Side-chain requirements of a minibinder directed at a spirochaete ATPase domain

A protein surface that mixes nonpolar and charged groups poses two problems at once: a binder must cover the hydrocarbon closely while leaving each charge either a partner or access to water. The site studied here was of this kind, a largely helical stretch of leucine, methionine and tyrosine interspersed with acidic and basic residues. It belonged to a histidine kinase/HSP90-like ATPase domain-containing protein from unclassified Spirochaetota. All structures and effects on binding described here came from computational prediction, and none was measured at the bench.

The target sequence was: MNDNKEVKIHLSIKPTWSILKEVHEKTETFLKNKNFKIDFIEATIMCGAELVENAIKYGSEDEGHSIITFDLTTHEGEVVITVTNGIKDEKDALNVKTHIDKVKRTDDPGKLYTERLMELMENPKPGVSQLGLYRIAYEGEFKLDYIFKNKLLSVIAQRKY

The starting minibinder, of 64 residues, was: MEELIEIFKRLLEIAKEIVKDEEMKELIDKLDESFEKYSKENPDGAADMLKRIIRVLKKILKRN

Backbone model:
């Protein structure tokens, strides 16, 4: 059991696009049962969806690294979502690191997200845009972090409520 | 698509008036031109990109 936190949703699933529905439904049900406000519920569902989509896109298909782990925890006024996947190409982990570092350093997530949209419109980069990370930060008001170790990437999003 | 463009243009006009940060005003001013160029070169992705822009503009308006 993790120190000082409660796991409220835990999924360990093969990476298929159908898991987005399950993550959505479980997240929505849990947060509604806890009487969270609708704006917070919507932001949290969006955050989970964006992180799981990244895990599916960049996740390893090797048997030992194909599983996506989705964790939603709440503790002391904070919600934390952690999505973990194996990485098939280390360049993808570097790409995620680069964008999360930008999000962590910004004082103005709205400006940063707008700038990222402009960059992608001027120079589209198929498969490596990472717009979801910027959306999570600006629209969702989540703080992002990551851990990359042993070919496993964990992306962590946290928001006080 | 015509509905999305109408919403975009309306939100863009409002955002230009409300936002006080000069750097953000400049970014907002460029959104229209950037999207027009993007949509010509990437017609299959145009609707998705426009939806993302509209969401950003709506959030800007809500927070200002």
């Amino acid at each position: 059991m993790n120190d000082n936190k409660e796991v409220k949703i835990h999924l360990s699933i093969k990476p298929t696009w159908s898991i987005l529905k399950e993550v959505h439904e479980k997240t929505e049900t849990f947060l509604k049962n806890k009487n969270f406000k609708i704006d917070f519920i919507e932001a949290t569902i969006m955050c989970g969806a964006e992180l799981v989509e990244n895990a599916i896109k960049y996740g390893s298909e090797d048997e030992g690294h194909s599983i996506i782990t989705f964790d939603l925890t709440t503790h002391e006024g904070e919600v934390v979502i952690t999505v973990t996947n194996g990485i098939k190409d280390e360049k993808d982990a570097l790409n995620v690191k680069t964008h999360i570092d930008k999000v962590k350093r910004t004082d103005d997530p709205g400006k940063l997200y707008t700038e990222r949209l402009m960059e992608l419109m001027e120079n589209p980069k198929p498969g490596v845009s990472q717009l979801g990370l910027y959306r999570i930060a600006y629209e969702g008001e989540f703080k992002l972090d990551y851990i990359f170790k042993n070919k496993l990437l964990s992306v962590i999003a946290q928001r006080k409520y | 698509m015509e509905e999305l463009i109408e919403i975009f243009k309306r939100l863009l006009e409002i955002a230009k008036e409300i936002v006080k940060d000069e750097e953000m005003k400049e970014l907002i001013d460029k959104l229209d031109e950037s999207f027009e160029k993007y949509s010509k070169e990437n017609p299959d992705g145009a609707a998705d990109m426009l939806k993302r822009i509209i969401r950003v503009l709506k959030k800007i308006l809500k927070r200002n």

In the starting model, the binder's second helix ran along the target from Lys111 to Pro124, while its third helix reached from target Met121 and Leu117 to Tyr138 and Glu141. Throughout, residues numbered above 100 belong to the target and the others to the binder. Each design was made from, and compared with, the best one so far, termed the template.

Introducing Ser34→Leu was predicted to lower binding. The serine, in the second helix, had rested against target Met121, and the variant could not be placed reliably on the target. Leucine ordinarily suits a methionine neighbour, so its bulk may have been the difficulty.

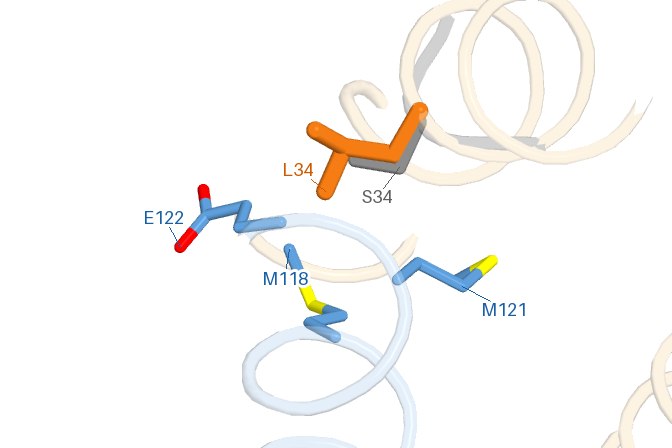
Ser34→Leu near target Met118, Met121 and Glu122, with the old side chain in gray, the new in orange and target residues in blue. Here and below, any dashes link polar atoms that lie close in one sampled model; the text counts only contacts that most of the models share.

The affinity of the Met49→Val variant was estimated to be far lower than that of the template. Met49, in the third helix, had also touched target Met121. No dependable complex emerged, but valine may have been too short to fill the same space.

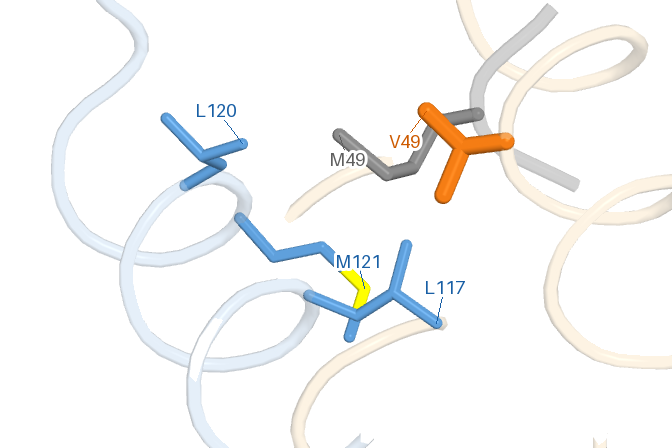
Met49→Val with target Leu117, Leu120 and Met121.

Met49→Ser likewise registered a steep fall in predicted affinity. Its binding geometry was uncertain as well. Small and polar, serine would offer target Met121 little of the nonpolar surface that methionine had supplied.

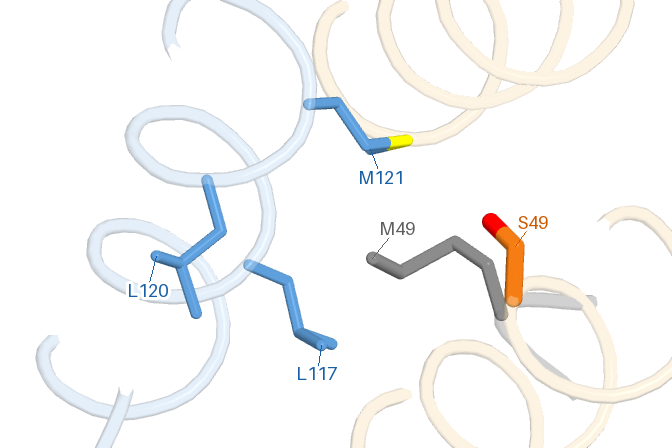
Met49→Ser superimposed on the template's pose, with target Leu117, Leu120 and Met121.

With Arg52→Ile and Arg63→Trp in place, modelled binding was much weaker than for the template. In the third helix, Arg52 had lain against target Leu117 and Leu131, while Arg63 had formed a salt bridge with Glu141 and a hydrogen bond to the backbone of Tyr138. The design removed two positive charges and yielded no trustworthy arrangement, and the loss could not be assigned to either substitution.

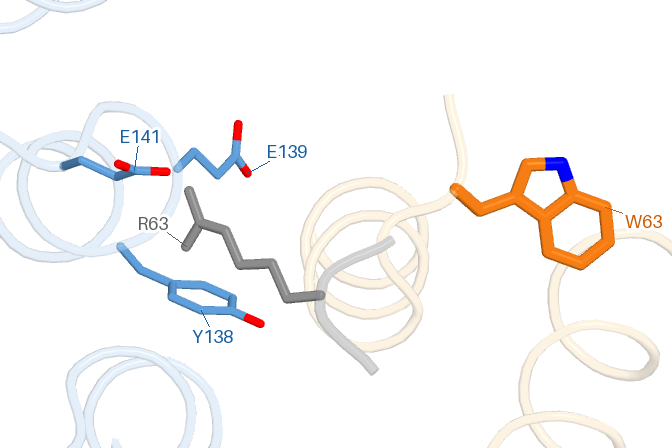
Arg63→Trp superimposed on the template's pose, with target Tyr138, Glu139 and Glu141.

Against the target, the Tyr38→Phe form was predicted to perform far better than the template. This second-helix ring met target Met121 and Pro124 both before and after, which suggested that their nonpolar surface was better served without a hydroxyl group, since burying one costs its hydration. Elsewhere, Lys59 gained a salt bridge with target Glu141, while Val56 and Arg63 gave up some contacts. This design became the template.

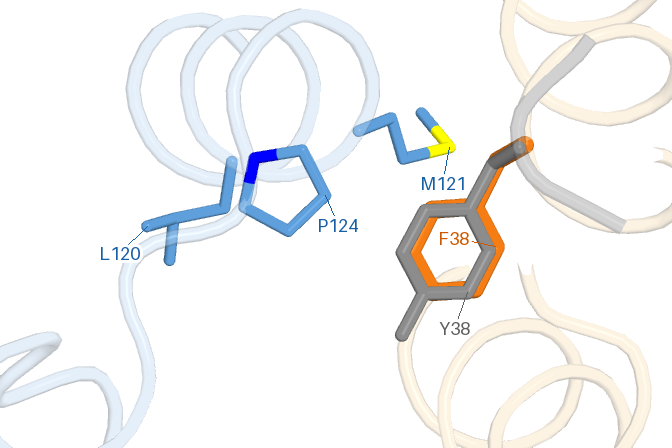
Tyr38→Phe with target Leu120, Met121 and Pro124.

The effect of Gly45→Phe was a much tighter computed hold on the target. Neither residue at this third-helix position made a persistent target contact, so direct packing did not explain the gain. Replacing a flexible glycine may have steadied the helix, along which Met49 now reached target Leu117 and Val56 reached Tyr138, although Glu23 and Arg63 lost some packing. Phe45 was carried forward with Phe38.

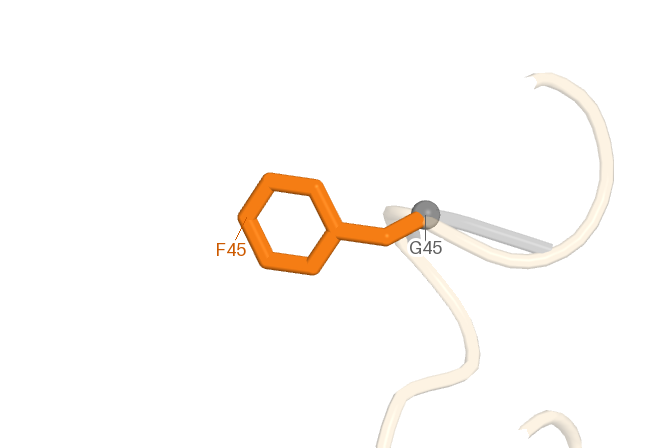
Gly45→Phe, with no target residue near enough to be drawn.

Introducing Asp48→Glu was expected to reduce binding. The substitution kept the charge and lengthened a third-helix side chain by one methylene group. Neither form engaged the target consistently, and the contacts left the decline unexplained.

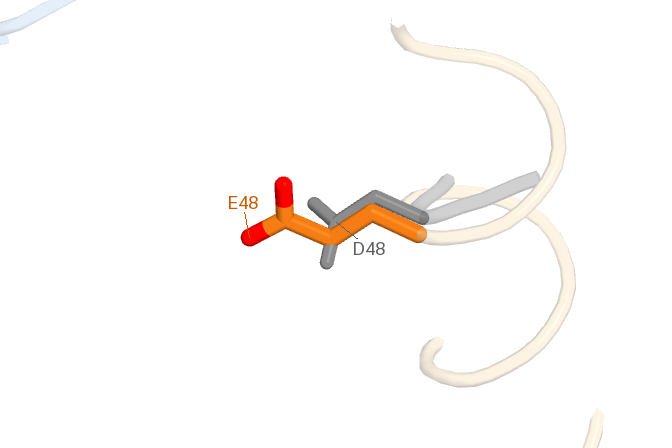
Asp48→Glu, with no target residue close enough to appear.

The variant combining Leu31→Lys and Phe38→Tyr had an estimated affinity far below the template's. Leu31, in the second helix, had packed against target Met118, and the variant found no well-defined position. Restoring the hydroxyl probably contributed, given the earlier comparison at position 38. A charge beside Met118 may also have been costly, but lysine was not tested alone.

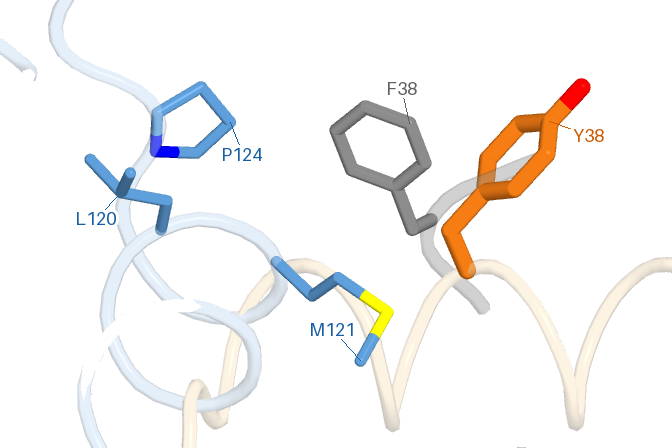
Phe38→Tyr overlaid on the template's pose, with target Leu120, Met121 and Pro124.

For Val56→Ile, predicted affinity was essentially level with the template. Valine touched target Tyr113 and Tyr138 from the third helix, and isoleucine kept both while adding Leu117. The position evidently had room for another carbon but drew no clear benefit from it, and valine was retained.

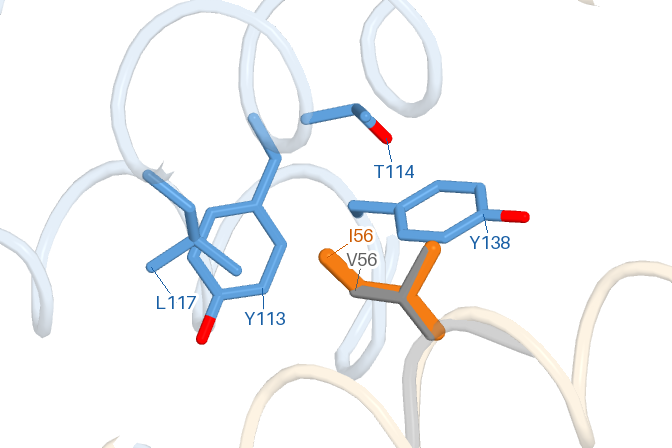
Val56→Ile with target Tyr113, Thr114, Leu117 and Tyr138.

With Asn42→Arg and Val56→Ser in place, computed binding was far weaker than for the template. Asn42, in a loop, had only grazed target Pro124. The binder now adopted a different pose, in which Arg42 paired with target Asp108 and Ser56 lay against Met118 and hydrogen-bonded to Glu122, away from the tyrosines that valine had touched. These new polar contacts apparently did not make up for the original packing, although the two substitutions could not be separated.

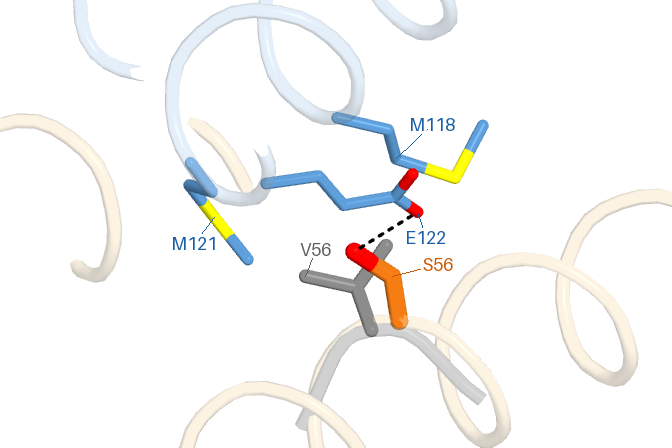
Val56→Ser with target Met118, Met121 and Glu122, the old binder being overlaid on the new pose.

The form carrying Leu27→Tyr and Phe38→Leu performed far worse than the template in the prediction. Leu27, in the second helix, had sat among target Lys111, Thr114, Glu115 and Met118. Tyrosine might have crowded that space, and leucine at 38 might have covered Met121 and Pro124 less fully than a ring. Without a credible model of the complex, both explanations remained conjecture.

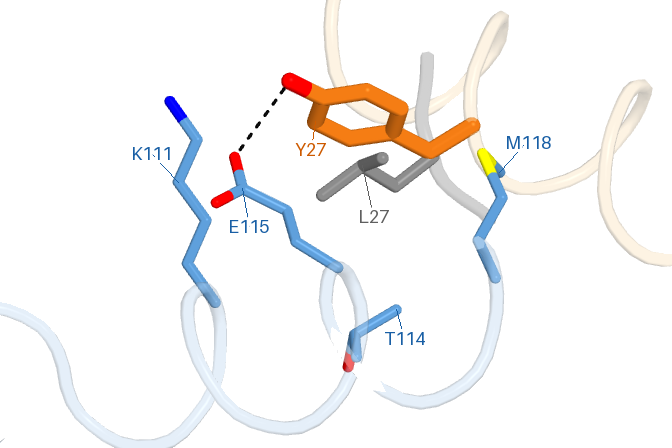
Leu27→Tyr with target Lys111, Thr114, Glu115 and Met118.

Together, Met49→Ile and Arg52→His tightened the binder's predicted hold. Ile49 kept the contacts with target Leu117 and Met121 and added Leu120. His52 preserved those with Leu117 and Leu131, and also packed against Tyr113 and hydrogen-bonded to it. Elsewhere, Phe45 reached target Pro126, while Arg55 lost its salt bridge with Glu139. Broader nonpolar coverage and the new hydrogen bond were both plausible contributors, and the substitutions entered the template as a pair.

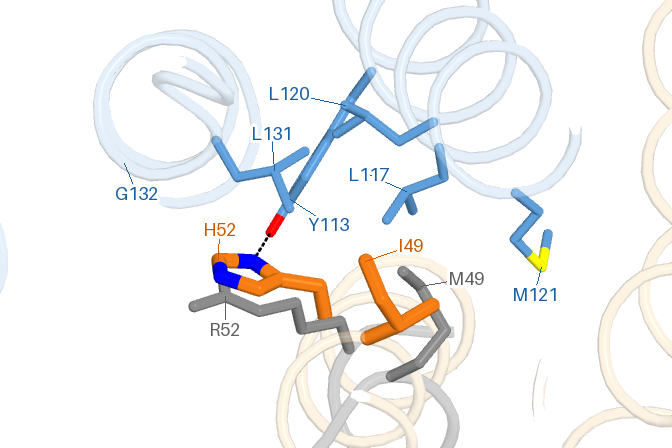
Met49→Ile and Arg52→His with target Tyr113, Leu117, Leu120, Met121 and Leu131.

Introducing His52→Gly was predicted to lower binding sharply. Glycine scarcely reached target Tyr113 and Leu117, and both the hydrogen bond and the Leu131 contact disappeared, as did the distant salt bridge between Glu23 and target Lys111. Recovery of the bridge from Arg55 to Glu139 did not compensate. Glycine probably left a gap and may also have loosened the helix.

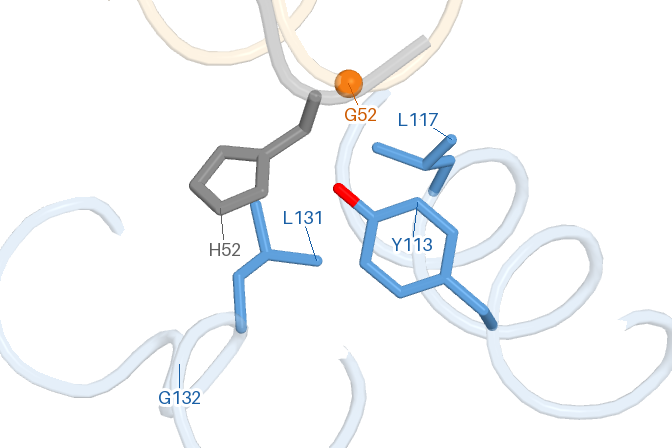
His52→Gly with target Tyr113, Leu117, Leu131 and Gly132.

The affinity of the Ile60→Val variant was estimated to be close to that of the template. Both side chains, late in the third helix, merely brushed target Tyr138, so shortening presumably sacrificed little. Isoleucine was kept.

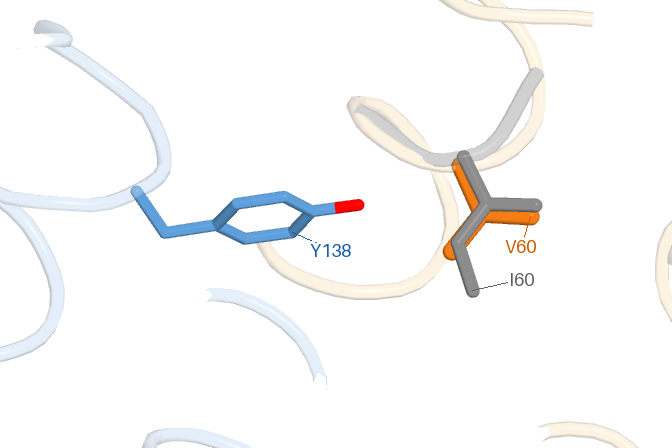
Ile60→Val with target Tyr138.

Ile49→Thr registered a large drop in computed affinity. Of target Leu117, Leu120 and Met121, threonine touched only the last, and Lys59 lost its hydrogen bond to the backbone of Glu139. Threonine shares isoleucine's branching but is shorter and polar. Read alongside valine and serine, it suggested that this position needed both length and nonpolar character.

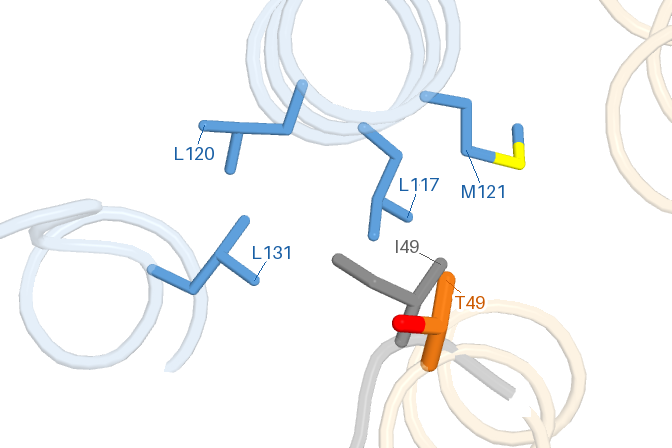
Ile49→Thr with target Leu117, Leu120, Met121 and Leu131.

With Met24→Ser in place, binding was expected to be much weaker than for the template. Near the start of the second helix, methionine had covered target Gly110, Lys111 and Thr114, whereas serine made no lasting contact. Leu27 also parted from target Glu115, and Lys59 lost its backbone hydrogen bond, hinting that the long side chain helped to seat the whole binder.

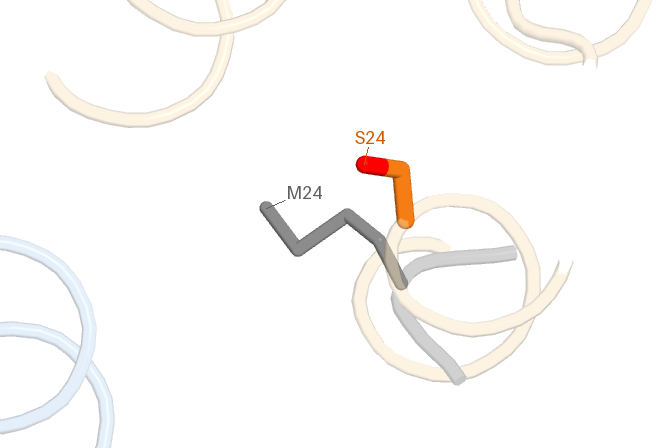
Met24→Ser, with the old binder overlaid on the new pose and no target residue near enough to be drawn.

Against the target, the Ser34→Val form was modelled as performing on a par with the template. Valine touched target Met118 and Met121 just as serine had, and was not adopted. The hydroxyl thus appeared dispensable, and the contrast with leucine, albeit on an earlier template, pointed to a limit on size.

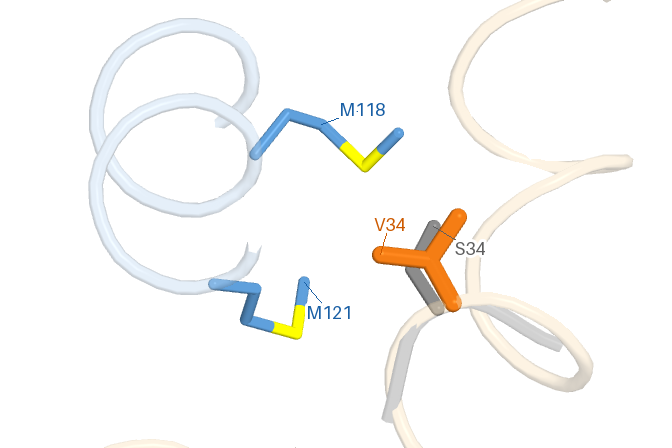
Ser34→Val with target Met118 and Met121.

The best design overall carried Tyr38→Phe, Gly45→Phe, Met49→Ile and Arg52→His. It was predicted to bind far better than the starting design, through a confidently modelled interface.

Its sequence was: MEELIEIFKRLLEIAKEIVKDEEMKELIDKLDESFEKFSKENPDFAADILKHIIRVLKKILKRN

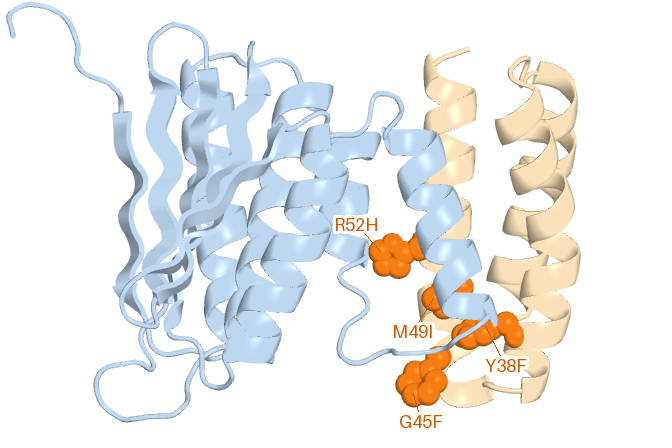
The whole final complex, with the target in pale blue, the binder in pale orange and the side chains that differ from the start as orange spheres.

Taken together, the predictions favoured close nonpolar coverage of target Leu117, Leu120, Met121 and Pro124. On the binder, this meant phenylalanine rather than tyrosine at 38 and a hydrophobic residue longer than valine at 49, with the best result coming from Ile49 paired with His52, whose ring offered both packing and a hydrogen bond to target Tyr113. Phenylalanine was strongly preferred to glycine at 45, perhaps for structural reasons. Met24 supported one end of the interface and Lys59 met target Glu139 and Glu141 at the other, although the lysine was never varied. Between them, position 56 accepted valine or isoleucine, and position 34 a compact serine or valine.

The predictions disfavoured short side chains at 24, 49 and 52, leucine at 34 and glutamate at 48. Tyrosine at 27, lysine at 31, leucine at 38, arginine at 42, isoleucine at 52, serine at 56 and tryptophan at 63 also warranted caution, although each fared poorly only in combination with another substitution.